# Shaping a minibinder against a YbjN domain protein

The target was a YbjN domain-containing protein from Tessaracoccus, possibly a single domain of it. Its site combined a helical surface of hydrophobic and polar side chains with neighbouring loops and strands rich in acidic residues.

Target sequence: MPDAVAPHPEFADDAATLAPITHERLVATLESMAFDFEEDDGVLTALIEGGHPCWFSITGPNDEEIALNIQARWRPSLDVSNLAQAFQTVNDWNGTQIFPRAITVPDENDNCVFVADFTQDFDRGVTDLQLENAIAVALTTTMNFLEYLNAQFPDALDDDYGFTGDDQPSAQ

Starting minibinder, 74 residues: RRRRNSLRFAEWLLRFLIANVDFLLPNFGRITLRGYDEDGDDEVVIKIDIDDDTTADELREELEEALDELRRRR

The predicted pose of the binder on its target:
């Protein structure tokens, strides 16, 4: 398989055309990947393996919609006694990995939560194949990060812990 | 009702990983794929553990075996 990421032949002309990233194209791409997501009031949400919430959006400076953003929250929250270890974990990940960017933030109870953030600029447009690839890279690397956290904090895992709906993490 | 990975997405992702193994190997770690059929009654769990010694050929073989396993259970 020497040309592993060739354009799909049956979509070659459309798949090779640069066009603006848009919400409609993001939805269509997720559907073509058979990725299970929901849209509620314009917000695209999903669960990554292990019950970890994930959000998809198009962002940019000055309210321009030019960049793909994919965020995920590691489902468990850690007691504040883990703060030093949480910072070390984020620093170690970011120092050795390109994607995703790891962040630790407080939850509503001031516990430590981890957030993965993937952002890619498509200011000059994106082909359908490039958009598929970006999403696949984001999901794959985010899954790696979440499994890394599972290994770092094995006592935190609980099938019912923490997830109650629409809490999107904020990197603000 | 429950938002879970479908078996179709799991297959799509395995095909993507197989096609891109050389690009992903430096950042590739443990992957757990859990897929459910359309009714949510059947679950398939595929785990791929990658260590620092894993070669691209070994990873590709593991992913292809995982894809074959997934297809047998669809």
């Amino acid at each position: 398989m020497p040309d592993a990421v060739a354009p799909h032949p049956e979509f070659a002309d459309d798949a090779a055309t640069l066009a603006p990233i848009t919400h409609e194209r993001l939805v269509a791409t997720l559907e073509s990947m058979a990725f299970d997501f929901e849209e509620d009031d314009g917000v695209l949400t999903a669960l990554i393996e292990g019950g970890h919430p994930c959000w998809f959006s198009i962002t940019g400076p000055n309210d321009e919609e030019i960049a793909l953003n994919i965020q995920a929250r590691w489902r468990p929250s850690l007691d504040v006694s883990n703060l030093a270890q949480a910072f070390q974990t984020v620093n170690d990940w970011n120092g050795t990995q390109i994607f995703p960017r790891a962040i630790t933030v407080p939850d509503e109870n001031d516990n430590c939560v981890f957030v993965a953030d993937f952002t890619q600029d498509f200011d000059r447009g994106v082909t359908d194949l490039q958009l598929e690839n970006a999403i696949a890279v984001a999901l794959t690397t985010t899954m790696n990060f979440l499994e890394y956290l599972n290994a770092q904090f094995p006592d935190a895992l609980d099938d019912d812990y923490g997830f109650t709906g629409d809490d999107q993490p904020s990197a603000q | 009702r429950r938002r879970r990975n479908s078996l179709r997405f799991a297959e799509w992702l395995l095909r993507f990983l197989i096609a891109n193994v050389d690009f992903l190997l430096p950042n590739f770690g443990r992957i757990t794929l859990r897929g459910y059929d359309e009714d949510g009654d059947d679950e398939v769990v595929i785990k791929i553990d990658i260590d620092d010694d894993t070669t691209a050929d070994e990873l590709r073989e593991e992913l292809e075996e995982a894809l074959d396993e997934l297809r047998r259970r669809r």

All structures and outcomes here came from prediction, and none was measured.

In the starting model, the binder's first helix laid Phe9, Trp12 and Phe16 against the target, while the following loop and first strand reached target Asn144, Glu147 and Glu49. Each design was built on and compared with the baseline, the best sequence up to that point.

## The first helix and its flanking loops and strand

With S6M/R8L/F28S/T32L, the modelled interface deteriorated. Binder Ser6 had hydrogen-bonded to the backbone of target Ala34, and binder Thr32 to target Glu147. Methionine and leucine lack hydroxyl groups, so lost bonds were a plausible cost, although the variant could not be placed reliably.

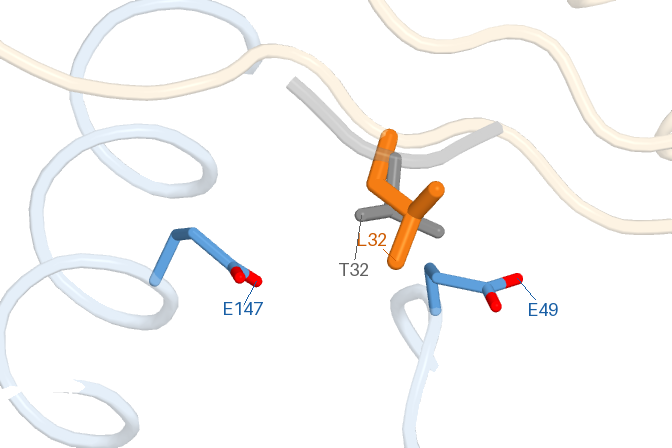
T32L beside target Glu49 and Glu147, with the old side chain in gray, the new one in orange and target residues in blue. Each close-up shows one of several predicted models, with close polar atoms joined by dashes; the text goes by what most predictions agree on, which may be fewer bonds.

L13Q/F28S/R30E/L33Y weakened the modelled interaction. Binder Leu13 had rested on target Met143, and binder Arg30 on target Glu147. The new contacts were uncertain, but a polar amide beside methionine and an acid beside glutamate may both have been poor matches.

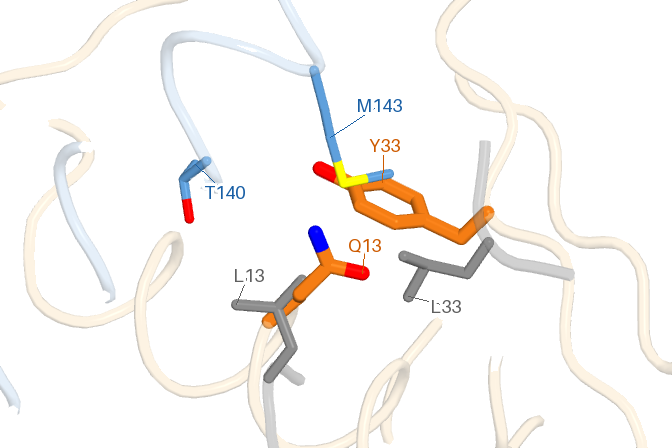
L13Q and L33Y with target Thr140 and Met143.

The design carrying F9Y/F28I/G29P/I31F also had a poorer modelled interface. Binder Phe9 had nestled among target Met33, Ala34, Phe35 and Leu139. Tyrosine's hydroxyl might have suited that hydrophobic patch badly, or proline might have strained the binder's loop; no dependable structure distinguished these possibilities.

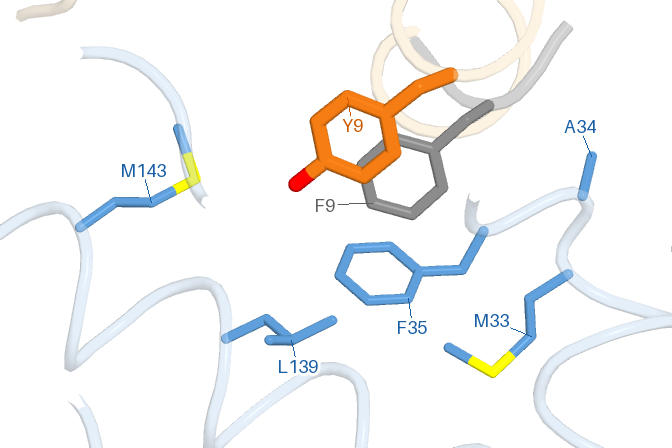
F9Y among target Met33, Ala34, Phe35, Leu139 and Met143.

After N5H/A19F/G29S/T32Y, the modelled interaction got weaker. Binder Asn5, Ala19 and Gly29 had made little or no contact, whereas Thr32 had lain against target Glu49 and bonded to Glu147. A bulky tyrosine may not have fitted there, though its position remained unresolved.

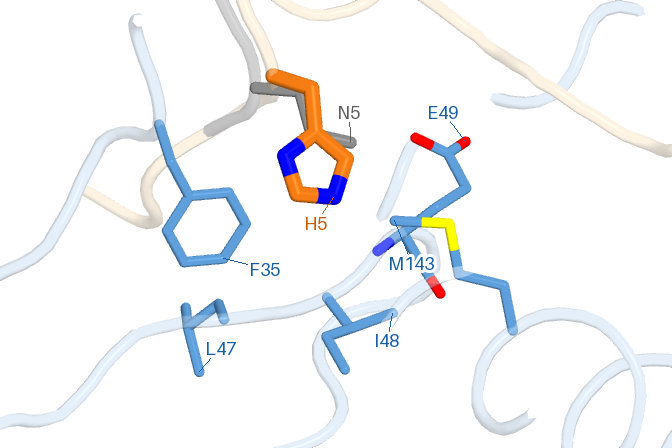
N5H near target Phe35, Leu47 and Glu49.

R1K/R4G/F16I/G29Q caused the modelled interface to deteriorate and left the binder's placement unclear. Of the replaced residues, only Phe16 had been firmly engaged, against target Asn133 and Ala136. The shorter, branched isoleucine may have covered that stretch of helix less well.

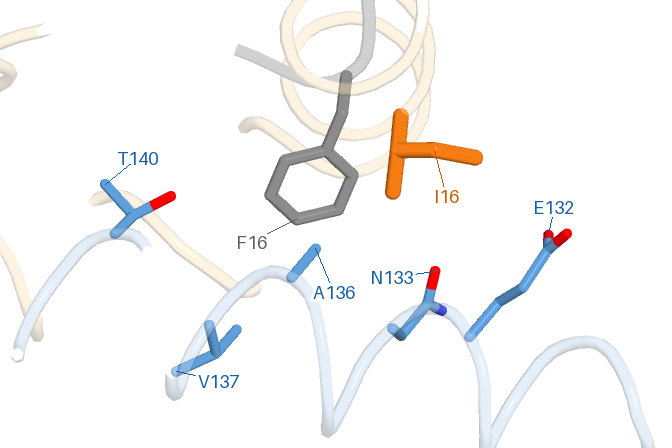
F16I facing target Asn133, Ala136 and Thr140.

A19L/N27R/G29Q/R34K gave a weaker modelled interaction. The backbone of binder Asn27 had bonded to target Asn144, and binder Arg34 had formed a salt bridge with target Glu49. Both interactions remained chemically possible, and without a trustworthy new structure the contacts did not explain the decline.

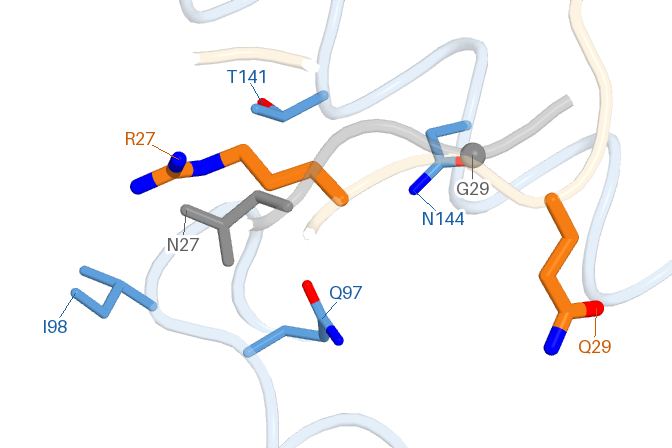
N27R and G29Q near target Gln97, Thr141 and Asn144.

With N5Y/F9N/W12L/F16N, the modelled interface deteriorated. The first helix lost the rings of Phe9, Phe16 and Trp12, the last of which had covered target Met33, Glu132 and Ala136. No clear arrangement emerged, but small polar asparagines were probably poor substitutes for broad hydrophobic surfaces.

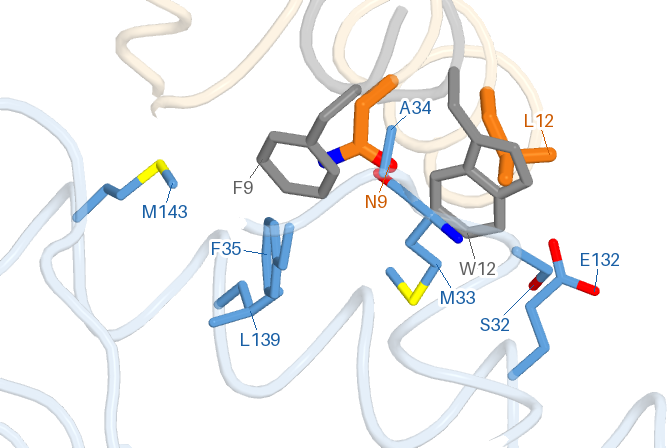
F9N and W12L with target Met33, Phe35, Glu132 and Leu139.

R3K/L17I left the modelled interaction about the same and was not kept. Binder Arg3 had leaned on target Leu47, and binder Leu17 on target Thr140. Preserving charge at one position and hydrophobicity at the other may have limited the effect, although the new contacts were uncertain.

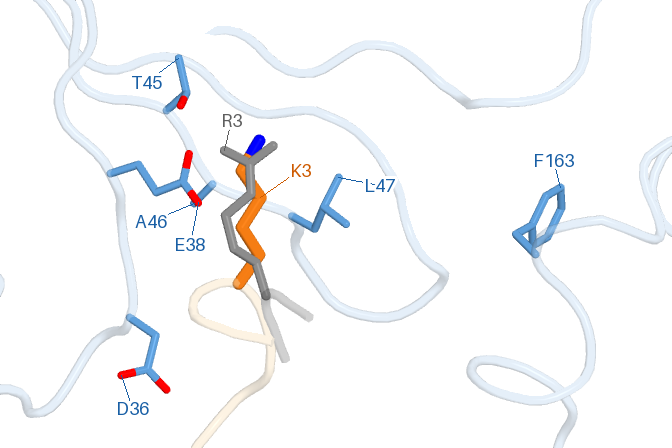
R3K near target Asp36, Glu38 and Leu47.

Under F9S/A19I, the modelled interaction weakened. Binder Ala19 had lacked a steady partner, so suspicion fell on position 9, where serine offered little to fill the space beside target Phe35 and Leu139. The variant's structure was too uncertain to confirm this.

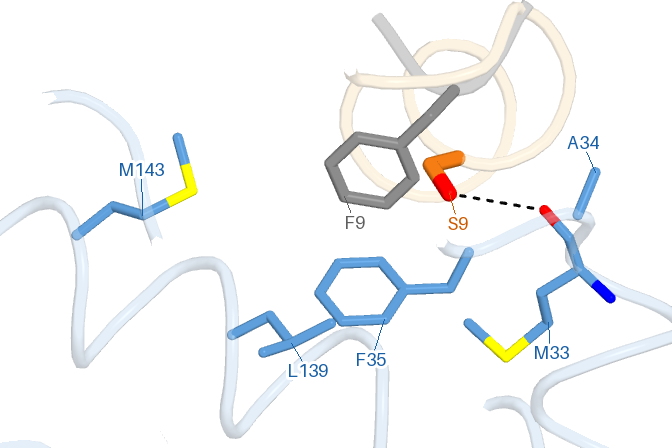
F9S among target Met33, Ala34, Phe35 and Leu139.

F16M/R30S produced a poorer modelled interface, with no reliable binding geometry. A flexible chain replaced the ring over target Ala136, and the binder lost a positive side chain beside target Glu147. Either could have mattered. The starting sequence remained the baseline.

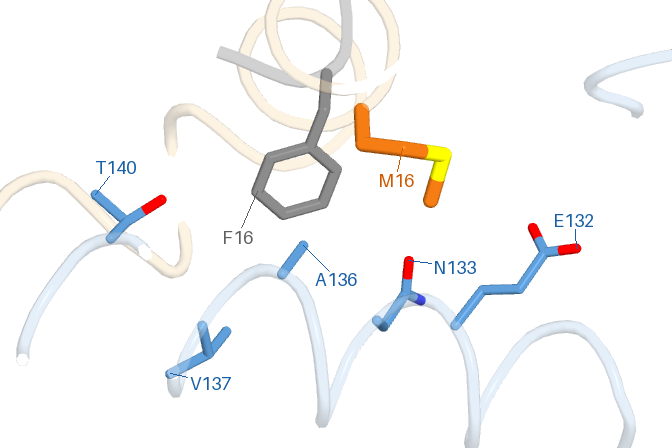
F16M facing target Asn133, Ala136 and Val137.

## The loop beside target Asn144 and the scaffold behind it

With G29A/D42P/V44L/A66S, the modelled interface improved, and this design became the baseline. Binder Ala29 only grazed target Asn144, as glycine had, and the other substitutions, in the second strand and second helix, made no steady target contact.

The differences appeared elsewhere. Binder Phe16 traded target Asn133 for Thr140, binder Phe23 reached target Thr141, and binder Phe28 gained contact with target Asn144. Alanine and proline restrict backbone motion and may have steadied the fold, but no substitution was tested alone.

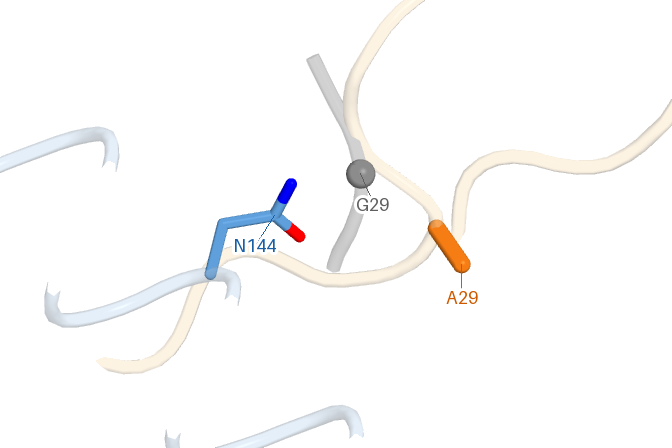
G29A beside target Asn144.

## The N-terminal loop and the helix face

R1H/R3P/F16W/L17M made the modelled interaction much stronger, and all four substitutions were carried forward. In the preceding baseline, binder Arg3 had lain along target Asp36, Phe37 and Glu38, forming salt bridges with the acids. Pro3 kept the packing, gave up the bridges and made a backbone-to-backbone hydrogen bond with target Leu47, which binder Arg4 now also contacted.

On the binder's helix, Trp16 retained phenylalanine's contacts with target Ala136 and Thr140, extended to Val137 and hydrogen-bonded to Asn133. Tryptophan's larger ring system and NH donor plausibly suited this partly polar surface. Binder positions 1 and 17 still only brushed target Glu38 and Thr140, respectively, making Pro3 and Trp16 the likelier contributors, though their effects were not separated.

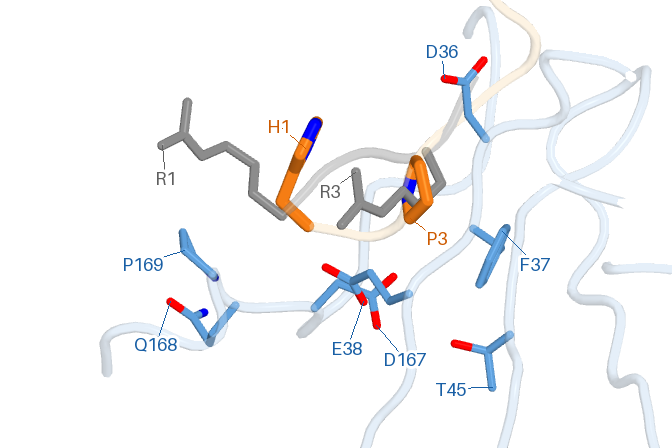
R3P and R1H near target Asp36, Phe37, Glu38 and Asp167.

After F9L/L33N, the modelled interface deteriorated sharply, and the binder's position became uncertain. Leucine was hydrophobic but may have underfilled the patch around target Phe35. Binder Leu33 had scarcely reached target Glu49 and Met143, so any harm from asparagine may have come through the binder's own fold.

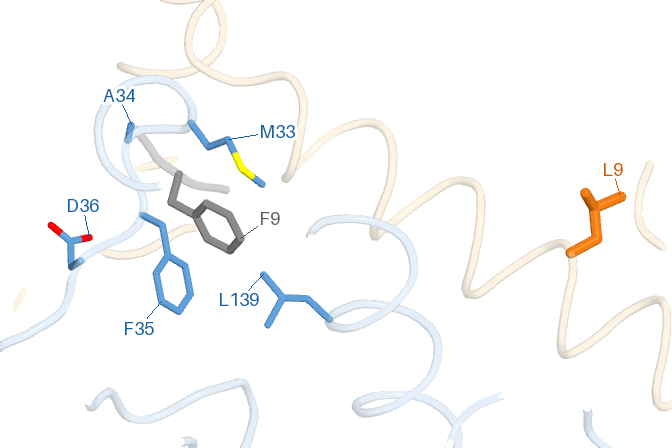
F9L laid onto the earlier design's pose, with target Met33, Ala34, Phe35 and Leu139.

## The surface around target Thr140 and Thr141

F28I/K47R strengthened the modelled interaction and became the baseline. In the binder's loop, Ile28 kept contact with target Thr140 and Asn144 and added Thr141. The backbones of binder Ala29 and Arg30 gained hydrogen bonds to target Asn144, and binder Phe23 reached target Val137. In exchange, binder Pro3 lost its bond to target Leu47, and binder Arg34 its packing against target Glu49.

Binder position 47 made no steady contact before or after, suggesting that the compact isoleucine let the loop settle closer. F28I had earlier appeared in a design with a poorer modelled interface, so its companions or background probably mattered.

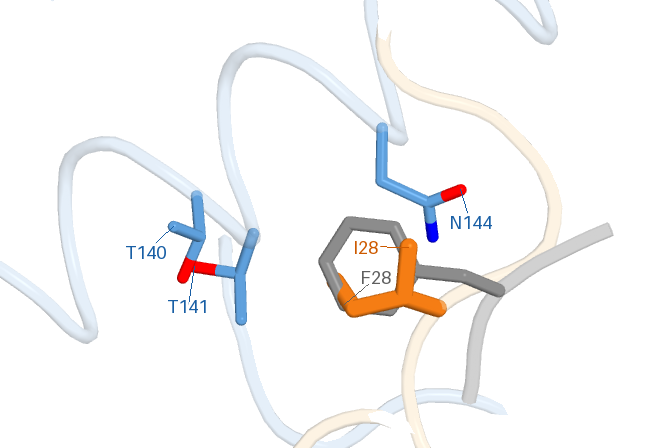
F28I against target Thr140, Thr141 and Asn144.

## The hydrophobic patch around target Phe35

With R4Y/F9K/L13M/I28V, the modelled interaction got far weaker. Binder Arg4 and Leu13 had been only lightly engaged in the baseline. Lysine brought a charge to the position facing the hydrophobic patch, and valine shortened the side chain over target Thr141. Both were plausible costs, but no dependable placement was found.

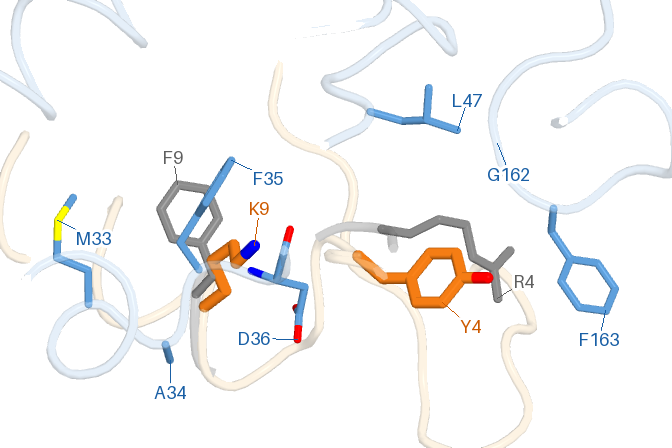
R4Y and F9K laid onto the earlier design's pose, with target Met33, Phe35, Asp36, Leu47 and Phe163.

F9T/R15S led to a large deterioration of the modelled interface. Binder Thr9 touched target Phe35 and hydrogen-bonded to the Ala34 backbone, but lost the packing against Met33, Ala34 and Leu139. Binder Ser6, Arg30 and Ile31 also lost contacts. Since position 15 had no steady partner either way, the likely lesson was that a hydrogen bond could not replace the ring.

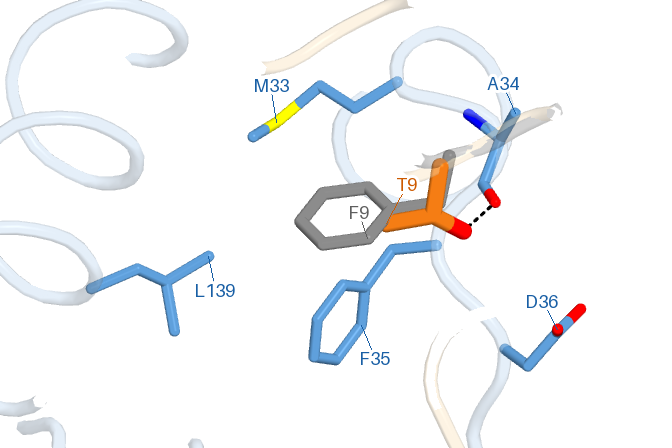
F9T among target Met33, Ala34, Phe35 and Leu139.

For F9Q/L33A, the modelled interaction was much weaker. A polar amide replaced the ring that had spanned target Met33 and Leu139, while alanine removed bulk from the binder's first strand at the interface's edge. Either might have loosened the fit; the new contacts could not be established.

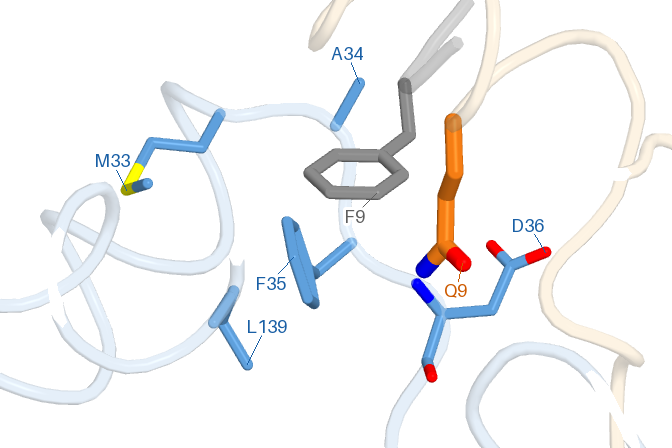
F9Q with target Met33, Ala34, Phe35 and Leu139.

With F9L/I28M/R30Y/G40W, the modelled interface deteriorated greatly, and the binder shifted. Its Leu9 retained packing only against target Phe35, and its Met28 only against target Thr140. Binder Tyr30 engaged target Asn144 instead of Glu147, while binder Trp40 found no steady partner. New packing by binder Leu13 and Met17 apparently could not offset these changes and the contacts lost by binder Ser6, Phe23 and Asn27.

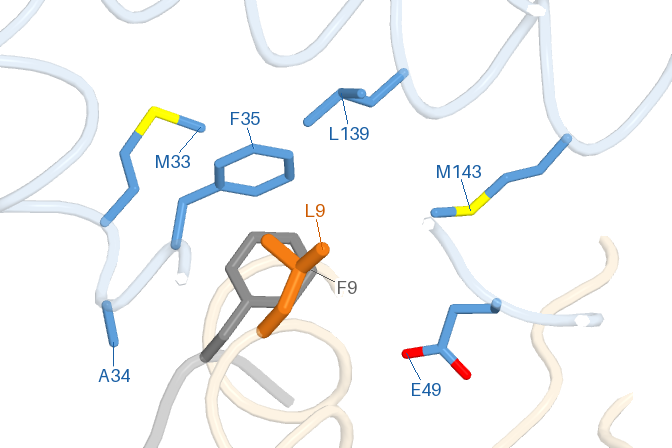
F9L with target Met33, Phe35, Glu49, Leu139 and Met143.

## The whole interface

The best design combined G29A/D42P/V44L/A66S, R1H/R3P/F16W/L17M and F28I/K47R. Its interface was confidently predicted, and its modelled interaction was far stronger than that of the starting binder.

Final sequence: HRPRNSLRFAEWLLRWMIANVDFLLPNIARITLRGYDEDGDPELVIRIDIDDDTTADELREELEESLDELRRRR

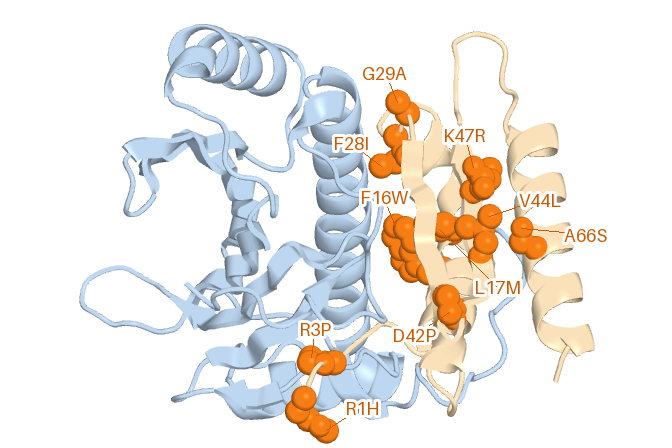
The final complex, with the target in pale blue, the binder in pale orange and side chains that differ from the start as orange spheres.

The predictions favored an aromatic face on the binder's first helix: Phe9 against target Met33, Ala34, Phe35 and Leu139; Trp12 across target Met33, Glu132 and Ala136; Trp16 over target Ala136, Val137 and Thr140, with a hydrogen bond to Asn133; and Phe23 on target Val137 and Thr141.

Around that helix, they favored a proline at binder position 3 against target Asp36 to Glu38, a small hydrogen-bonding serine at 6, and a compact hydrophobic isoleucine at 28 followed by alanine, in a loop whose backbone bonded to target Asn144. On the binder's first strand, positive Arg30 and polar Thr32 complemented target Glu147, while Arg34 paired with target Glu49.

The predictions disfavored designs that stripped those strand side chains, put nonaromatic residues at binder position 16 or, most consistently, replaced binder Phe9. Such substitutions always came with others, but every design lacking that phenylalanine had a poorer modelled interface, even with leucine or tyrosine in its place.